# Substitutions in a minibinder against a gamma-glutamylcyclotransferase family protein

A phenylalanine on a surface loop is the landmark of this site. It belongs to the target, a gamma-glutamylcyclotransferase family protein from Planctomycetota, possibly represented here by a single domain. The binder is a helical miniprotein of 84 residues.

Target sequence: MSDQRLFIYGTLKRNHPRSRMLDGQRYEGDGQTLSRYRMHDCGSYPGLVDVGASNGQPIEGEVWTVCSDCLQQLDEEEGVSVGLYERRAIEVFGWVDVQAYFYLRSVAELSDCGPCWIRSTAAETESK

Starting binder: SEEEEIEELEKNIKIFRRFIREVRQPSAIELRLAARWARRLRRMARRLNLSQRDRDLFEAAMEQYEEWAEENGGGGRRRRRQQQ

This is the structural model for those sequences.
Amino acid sequence: MSDQRLFIYGTLKRNHPRSRMLDGQRYEGDGQTLSRYRMHDCGSYPGLVDVGASNGQPIEGEVWTVCSDCLQQLDEEEGVSVGLYERRAIEVFGWVDVQAYFYLRSVAELSDCGPCWIRSTAAETESK
Amino acid sequence: SEEEEIEELEKNIKIFRRFIREVRQPSAIELRLAARWARRLRRMARRLNLSQRDRDLFEAAMEQYEEWAEENGGGGRRRRRQQQ
């Protein structure tokens, strides 16, 4: 029991800057979260927060299954040890046992960036 | 394996039922995603050799979904009195 399902919503998505960190892992398909979450623009990357049942919106992303070595690398990359993100359960339509990286810093000054993180205008995202 | 798929279905049913209980005024998107989820669960239940307990849980979940969907979008069956 070493593999873990992840919901990937930011720069780790296919065709996004850090997608190579998932090389060799299994892409399961596109997915949408239940409406407990909101995604904020944290600069060059997004941050996901839990805002409670029906207070958010479905977030669009990808469901992957990753091995334990990959998961360890992702935890380091996402700054889990320094409290930038934490990995915990997320509810995704049609999937179970899925985790995602939740942003732990304040989002009070960060804009809601909508349901889908888009790479096509990286300058627009980075200018914020 | 079939045992793994049955465990998957059981977990899906648990989360699906909680979603239905917690979301009182679903958006149009949520209704559509829930309908897709319900169809997926029905297909799994038709293919899998479920115990009686699992069949009962599945059927209860679908009944709850249909009542919820009907109350919030009129997409359910017309078997209930309140539905014309």
């Amino acid at each position: 029991m070493s593999d873990q399902r992840l919901f990937i919503y930011g720069t780790l998505k296919r065709n996004h800057p850090r997608s190579r960190m998932l090389d060799g892992q299994r892409y399961e398909g596109d997915g949408q979260t239940l409406s407990r979450y909101r995604m904020h623009d944290c600069g060059s990357y997004p941050g996901l927060v839990d805002v409670g049942a029906s207070n958010g919106q479905p977030i669009e992303g990808e469901v992957w299954t990753v091995c334990s070595d990959c998961l360890q690398q992702l935890d380091e990359e996402e700054g889990v040890s320094v409290g930038l993100y934490e990995r915990r359960a997320i509810e995704v339509f049609g999937w179970v046992d899925v985790q995602a990286y939740f942003y732990l810093r304040s989002v009070a000054e960060l804009s809601d960036c909508g349901p889908c993180w888009i790479r096509s205008t990286a300058a627009e995202t980075e200018s914020k | 394996s079939e045992e793994e798929e049955i465990e998957e279905l059981e977990k899906n049913i648990k989360i699906f039922r909680r979603f239905i209980r917690e979301v009182r005024q679903p958006s149009a998107i949520e209704l559509r995603l829930a309908a897709r989820w319900a169809r997926r669960l029905r297909r799994m239940a038709r293919r899998l050799n479920l115990s009686q307990r699992d069949r009962d849980l599945f059927e209860a979940a679908m009944e709850q979904y249909e009542e919820w969907a009907e109350e919030n979008g009129g997409g359910g069956r017309r078997r209930r009195r309140q539905q014309q």

All structures and effects described here come from computation, and none from experiment.

The phenylalanine is target F93, in a loop that continues through G94, W95, V96 and D97. At the start, binder F19 from the first helix and binder L33 and W37 from the second all rest against it. Around them, charged binder side chains pair with target R5, R36, E91 and D97. Each trial alters the incumbent, the best design so far, and is judged against it.

## Trial 1: F to L at position 19

Leucine replaces binder F19, which packs against target L34 and F93. Predicted affinity is lower, and the starting design stays. The variant has no reliable placement on the target. Leucine is hydrophobic too, but may lack the reach and flat face needed here.

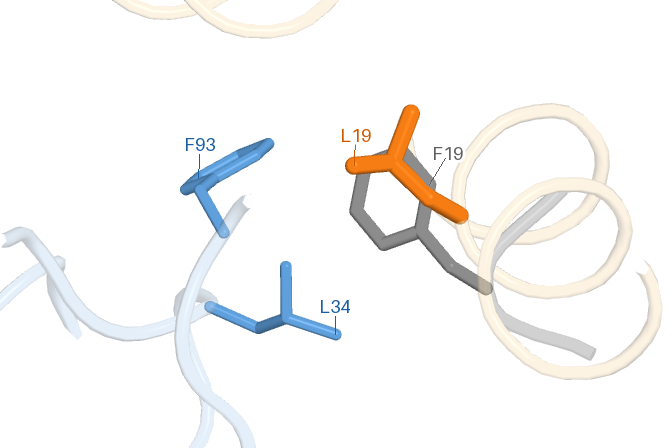
F to L at position 19, with the old side chain in gray, the new one in orange and target L34 and F93 in blue. In every panel, a dashed line is a polar contact in that particular model; the text counts only contacts that most of the models share.

## Trial 2: F to Y at position 19

Tyrosine adds a hydroxyl to the ring that lies against target L34 and F93. The substitution is computed to be favorable, and this design becomes the incumbent. Y19 touches the same residues as F19, so the contacts do not explain the gain.

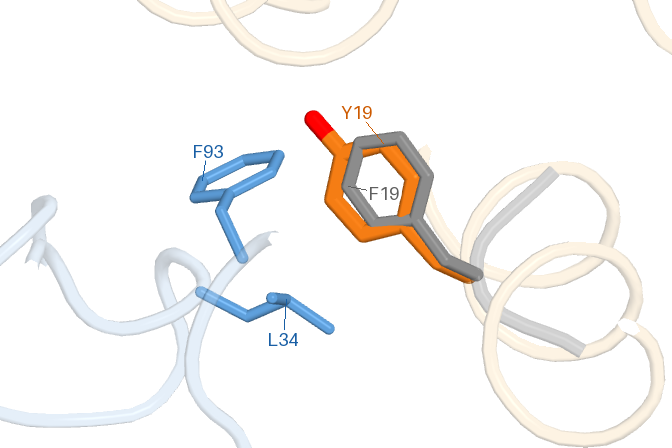
F to Y at position 19, beside target L34 and F93.

## Trial 3: E to K at position 4, R to K at 24, L to I at 33, R to M at 40

Of the binder residues replaced, E4 and R24 make no steady contact, L33 packs against target Q32 and F93, and R40 hydrogen-bonds to the backbone of target G94. Predicted affinity is much lower, with no dependable pose, and the set is dropped. Methionine cannot donate that hydrogen bond and isoleucine reshapes a packing surface, but their effects cannot be separated here.

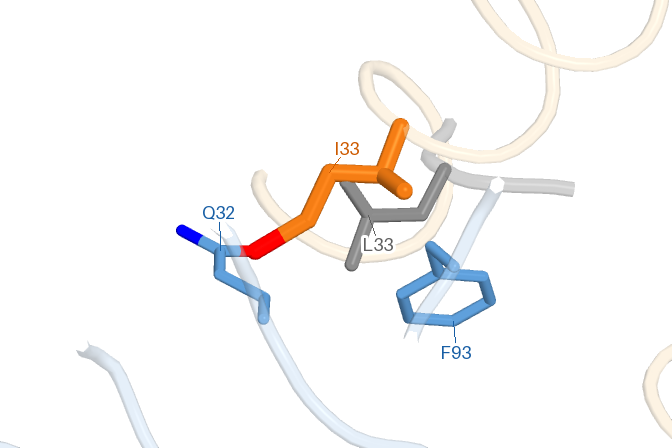
L to I at position 33, with target Q32 and F93.

## Trial 4: I to L at position 29, R to Q at 36, R to K at 40, R to E at 53

Binder I29, R36 and R53 have no steady partner in the incumbent, while R40 bonds to the backbone of target G94. Together the substitutions are computed to be strongly favorable, and all four are carried forward.

K40 preserves the hydrogen bond, L29 just grazes target Q32, and binder Q36 and E53 make no lasting contact. So small a change at the interface does not account for the gain. Less positive charge on an arginine-rich binder might contribute, but no single substitution can be credited.

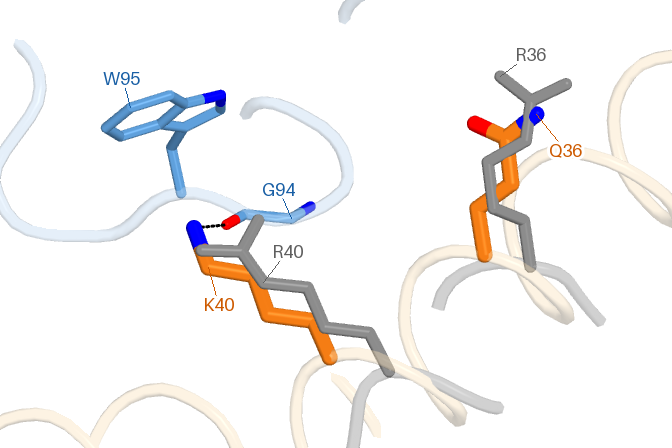
R to K at position 40 and R to Q at position 36, near target G94 and W95.

## Trial 5: N to F at position 12, W to I at 37

Phenylalanine replaces binder N12, which touches target V96, and isoleucine replaces W37, which covers target F93 and G94. The pair is predicted to be very harmful and is rejected.

The binder shifts. F12 meets target R5, G94, W95 and V96, while I37 lies on G94 and W95, away from F93. Binder I15 and Y19 now reach target G94, and L29 reaches target E60. However, binder E8 leaves target V96, and the hydrogen bonds from binder E30 to target S35 and from binder K40 to target G94 are lost. The new contacts apparently cannot make up for the original arrangement.

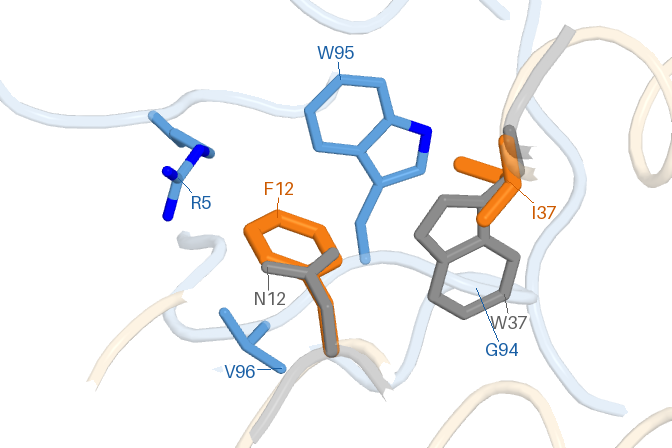
N to F at position 12 and W to I at position 37, with the old binder laid onto the new pose by target R5, G94, W95 and V96.

## Trial 6: K to L at position 11, R to K at 18, L to Q at 29, W to V at 37

Binder K11 packs on target V96 and D97 and forms a salt bridge with the latter, and R18 pairs with target E91. Binder L29 brushes target Q32, and W37 covers target F93 and G94. Replacing them is computed to be highly unfavorable, so the incumbent stands. No convincing pose emerges. Losing a charge pair and a large ring together could explain this, though the blame cannot be divided.

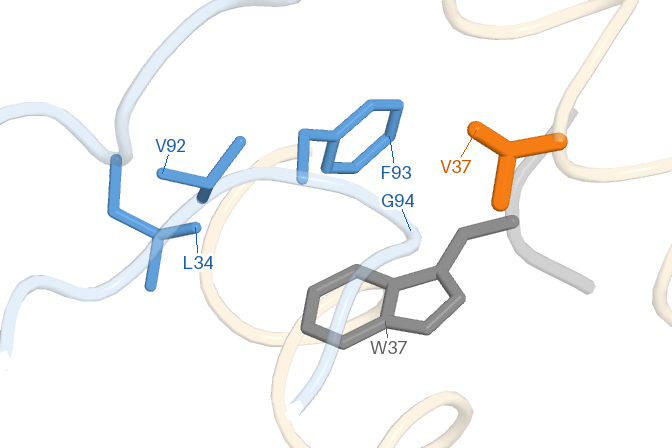
W to V at position 37, with target L34, V92, F93 and G94.

## Trial 7: K to A at position 11, L to Y at 29

Alanine shortens binder K11, the partner of target V96 and D97, while tyrosine enlarges L29, which lightly touches target Q32. Predicted affinity falls sharply, and neither is kept. The binder's placement becomes uncertain, perhaps through the missing salt bridge, crowding at position 29, or both.

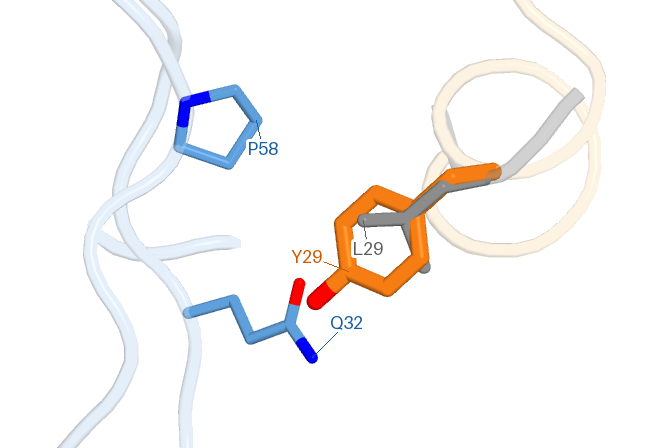
L to Y at position 29, with the variant laid onto the earlier pose near target Q32 and P58.

## Trial 8: Y to E at position 19

Glutamate takes the place of the binder ring that rests on target L34 and F93. This is predicted to be very harmful and is discarded. The model finds no trustworthy pose, plausibly because a carboxylate is costly to bury against nonpolar side chains.

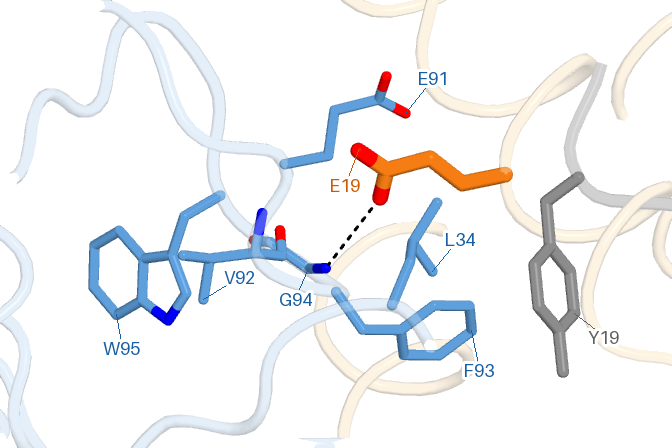
Y to E at position 19, with target L34 and the stretch from E91 to W95.

## Trial 9: E to Q at position 30, L to S at 33

Binder E30 hydrogen-bonds to target S35 and leans on F93, while binder L33 packs against target Q32 and F93. With glutamine and serine in their places, predicted affinity is far lower, and the incumbent is retained. The pose is unresolved. Glutamine can still form hydrogen bonds, whereas serine gives up most of leucine's nonpolar surface, but either could be responsible.

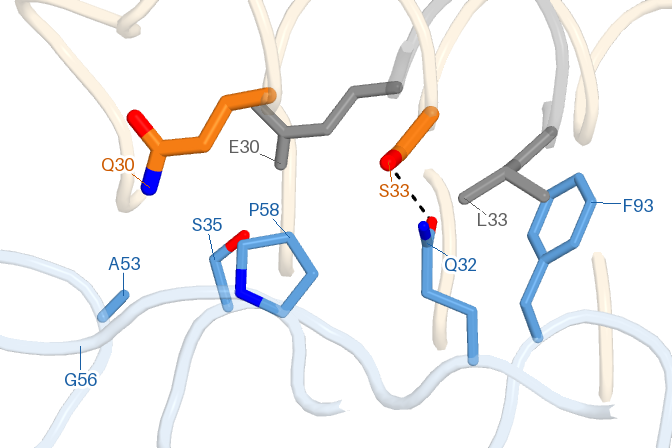
E to Q at position 30 and L to S at position 33, with target residues including Q32, S35, P58 and F93.

## Trial 10: K to M at position 11

Methionine offers a long, uncharged chain in place of binder K11, which contacts target V96 and pairs with D97. The substitution is computed to be unfavorable, so lysine stays. M11 still packs on V96 but loses D97, and a salt bridge gained between binder E22 and target R36 does not compensate. Lysine's charge therefore seems to matter as well as its length.

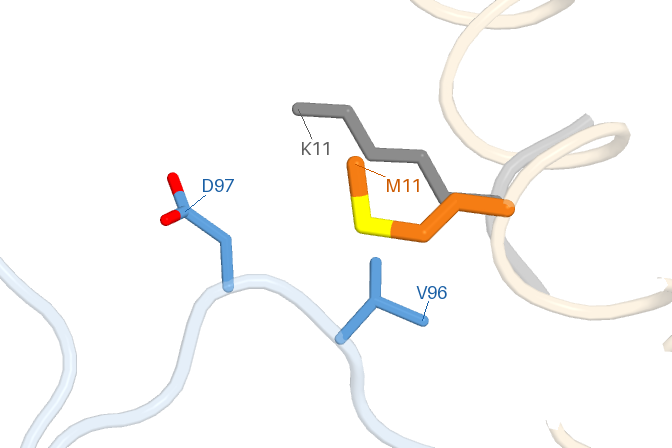
K to M at position 11, beside target V96 and D97.

## Trial 11: L to I at position 33

Binder L33, lying against target Q32 and F93, becomes isoleucine, this time alone. Predicted affinity drops steeply, and leucine is kept. No reliable pose remains. Since the two are isomers, shape is the likely cause: isoleucine branches nearer the backbone and suits a helix less well. This substitution may have been enough to account for trial 3.

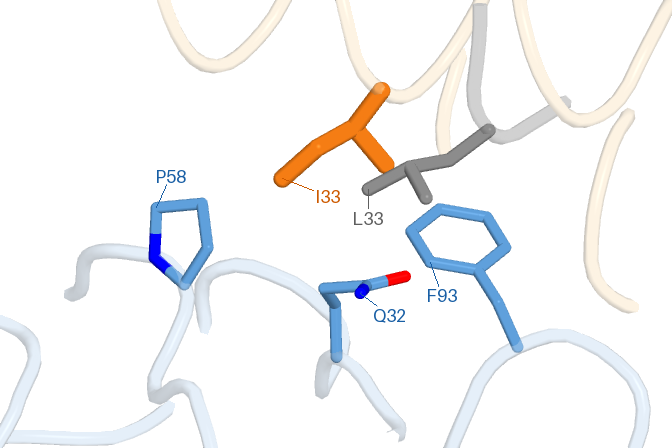
L to I at position 33, with target Q32, P58 and F93.

## Trial 12: E to R at position 30, K to M at 40

These substitutions replace binder E30, which bonds to target S35 and touches F93, and binder K40, which bonds to the backbone of target G94. They are computed to be strongly unfavorable and are set aside. The complex is left poorly defined. Arginine reverses a charge and methionine removes a hydrogen-bond donor, so both polar links may be disrupted at once.

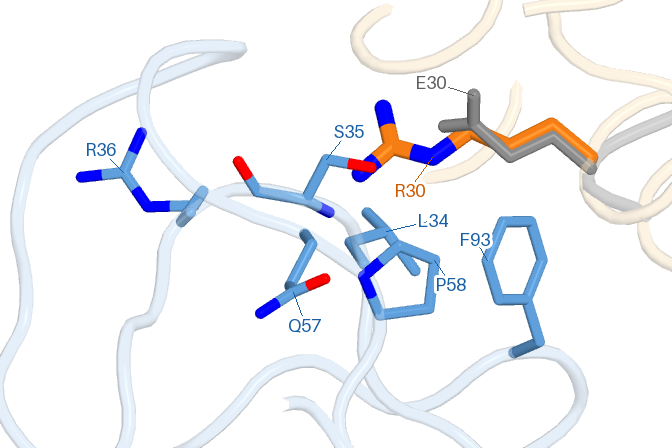
E to R at position 30, with the variant laid onto the earlier pose near target S35, R36 and F93.

## Trial 13: W to T at position 37

Threonine replaces binder W37, whose indole lies over target F93 and G94. The effect is predicted to be very harmful, and tryptophan stays. The binder has no credible pose. Glycine leaves the target backbone exposed for a broad, flat ring to cover, which threonine probably cannot do. The same would apply to isoleucine and valine in trials 5 and 6.

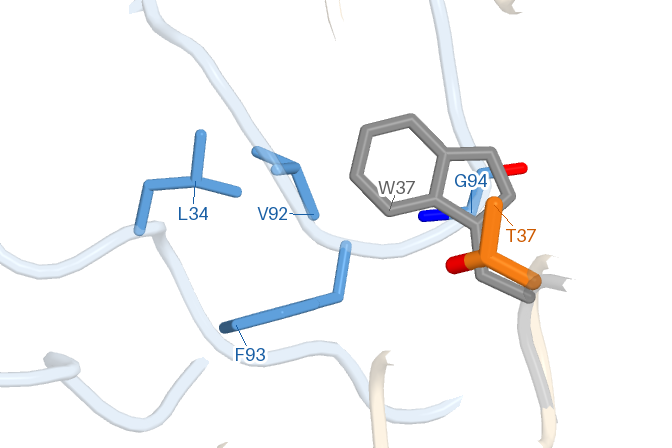
W to T at position 37, with the variant laid onto the earlier pose by target L34, V92, F93 and G94.

## Trial 14: L to W at position 29

Tryptophan goes in for binder L29, which has only a glancing contact with target Q32. Predicted affinity is much lower, so the incumbent is unchanged. The variant cannot be placed with confidence, which suggests that a light contact need not mean room for a large ring.

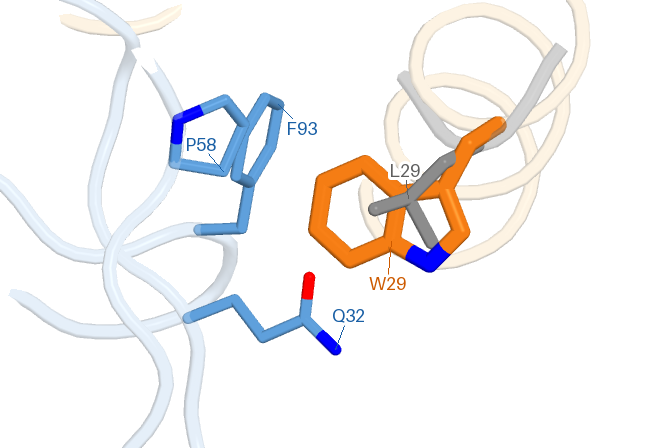
L to W at position 29, with the variant laid onto the earlier pose near target Q32, P58 and F93.

## Trial 15: N to L at position 12, I to G at 15

Binder N12 and I15, both touching target V96, become leucine and glycine. The pair is predicted to be helpful, and both enter the new incumbent. L12 spreads across target G94, W95 and V96, while G15 makes no steady contact. Broader nonpolar packing is a plausible reason, although this trial does not separate the two substitutions.

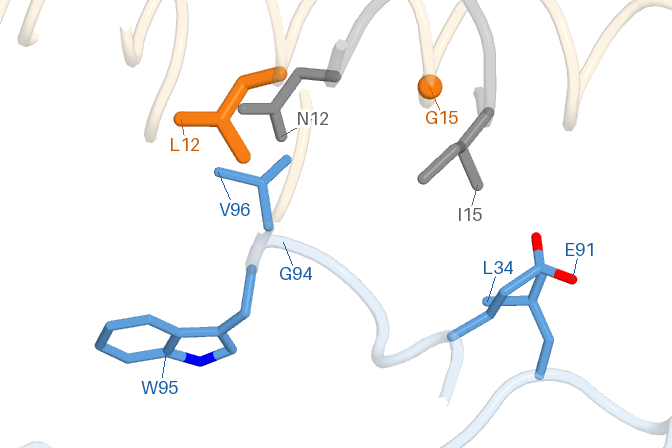
N to L at position 12 and I to G at position 15, with target L34, E91, G94, W95 and V96.

## Trial 16: Y to F at position 19

Phenylalanine returns in place of binder Y19, which sits against target L34 and F93. The reversal is computed to be highly unfavorable, and tyrosine is retained. F19 keeps the same neighbors. As in trial 2, the predictions prefer the hydroxyl for a reason the contacts do not reveal.

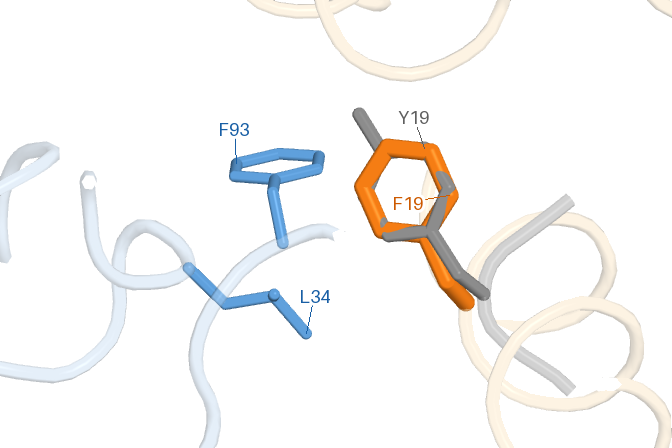
Y to F at position 19, beside target L34 and F93.

## Trial 17: K to E at position 11, L to R at 29, A to W at 34, K to F at 40

In the incumbent, binder K11 touches target V96 and pairs with D97, and L29 now packs on target P58. Binder A34 skims target F93, and K40 bonds to the backbone of target G94. Predicted affinity is far lower after the substitutions, and none is kept. No dependable pose is found. Charge repulsion from target D97, added bulk and a lost hydrogen bond could each contribute.

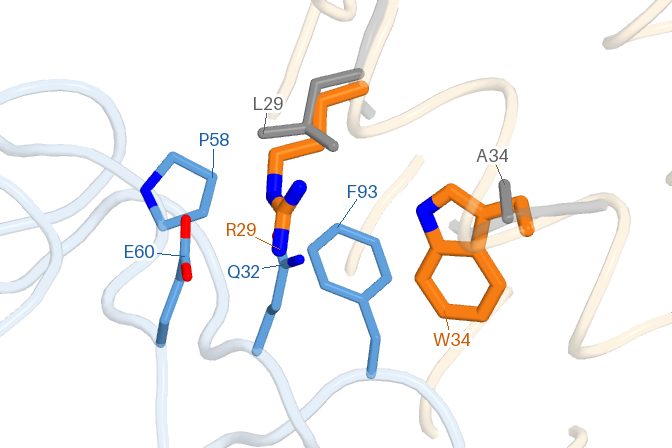
L to R at position 29 and A to W at position 34, with the variant laid onto the earlier pose near target Q32, P58, E60 and F93.

## Trial 18: Y to I at position 19

Isoleucine replaces the binder tyrosine that contacts target L34 and F93. It is predicted to be very harmful and is rejected. I19 still touches both, but binder L12 loses target G94 while binder L29 picks up target Q32. A shorter side chain may seat the helices differently, and, like leucine in trial 1, it suggests that hydrophobicity alone is insufficient.

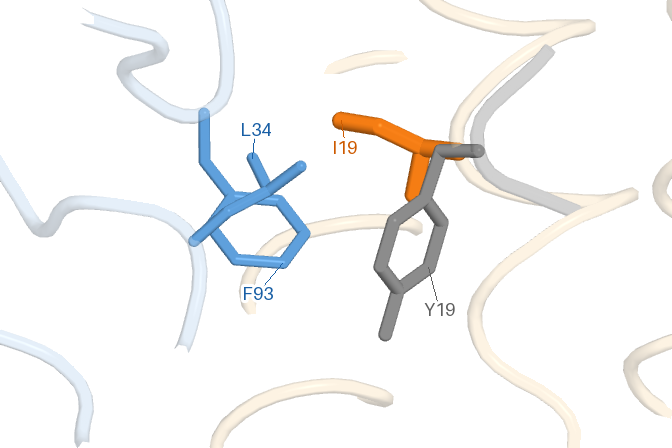
Y to I at position 19, beside target L34 and F93.

## Trial 19: L to N at position 12

Asparagine returns in place of binder L12, which spans target G94, W95 and V96, while G15 remains. Predicted affinity is much lower, so leucine stays. N12 reaches only V96. This isolates leucine's value alongside G15 and supports it as the source of the gain in trial 15, without showing any benefit from the glycine.

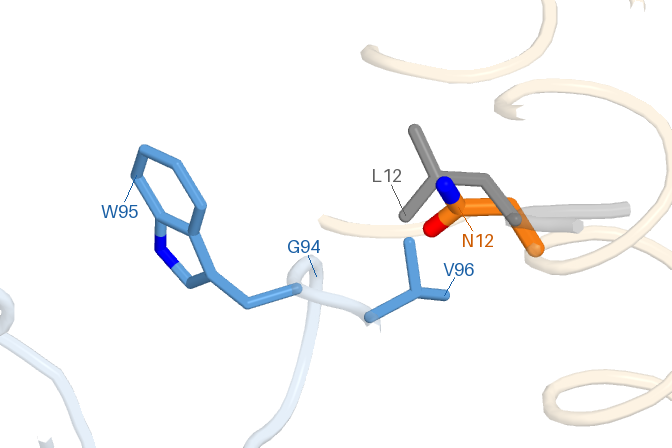
L to N at position 12, with target G94, W95 and V96.

## The resulting design

The best design overall comes from trial 15. It carries L12, G15, Y19, L29, Q36, K40 and E53 as changes from the start. Its predicted affinity is far higher than the starting binder's, and its interface is modelled with confidence.

Final binder: SEEEEIEELEKLIKGFRRYIREVRQPSALELRLAAQWARKLRRMARRLNLSQEDRDLFEAAMEQYEEWAEENGGGGRRRRRQQQ

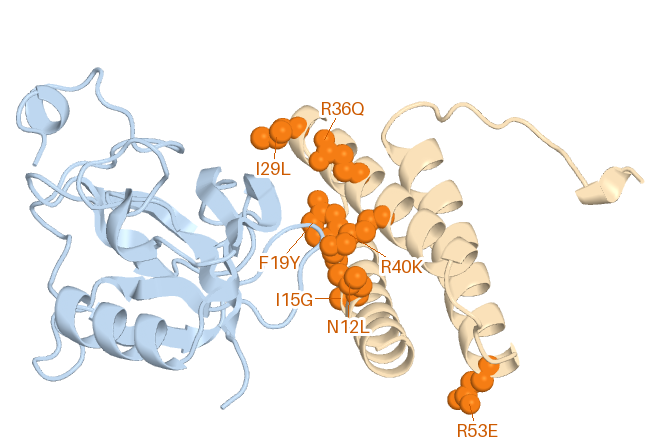
The final complex, with the target in pale blue, the binder in pale orange and side chains that differ from the start as orange spheres.

## What this target wants from a binder

The predictions favor closely fitted packing around target F93 and its loop. On the binder, that means tyrosine at position 19 against target L34 and F93, leucine at 33 against Q32 and F93, and tryptophan at 37 over F93 and G94. Leucine also suits position 12, along target G94 to V96, and position 29, beside target P58.

Polar links border this patch. The predictions favor a positive side chain at binder position 11, where lysine pairs with target D97. The best design also keeps binder E8 paired with target R5, E30 bonded to target S35, and K40 bonded to the backbone of target G94. Their individual worth is less certain, since E8 is never substituted and positions 30 and 40 change only alongside others.

The computed results argue against shrinking the ring at 37, putting a large ring at 29, removing the charge at 11 or making 12 asparagine. Even close relatives, such as isoleucine for L33 or phenylalanine for Y19, are predicted to cost this design much affinity.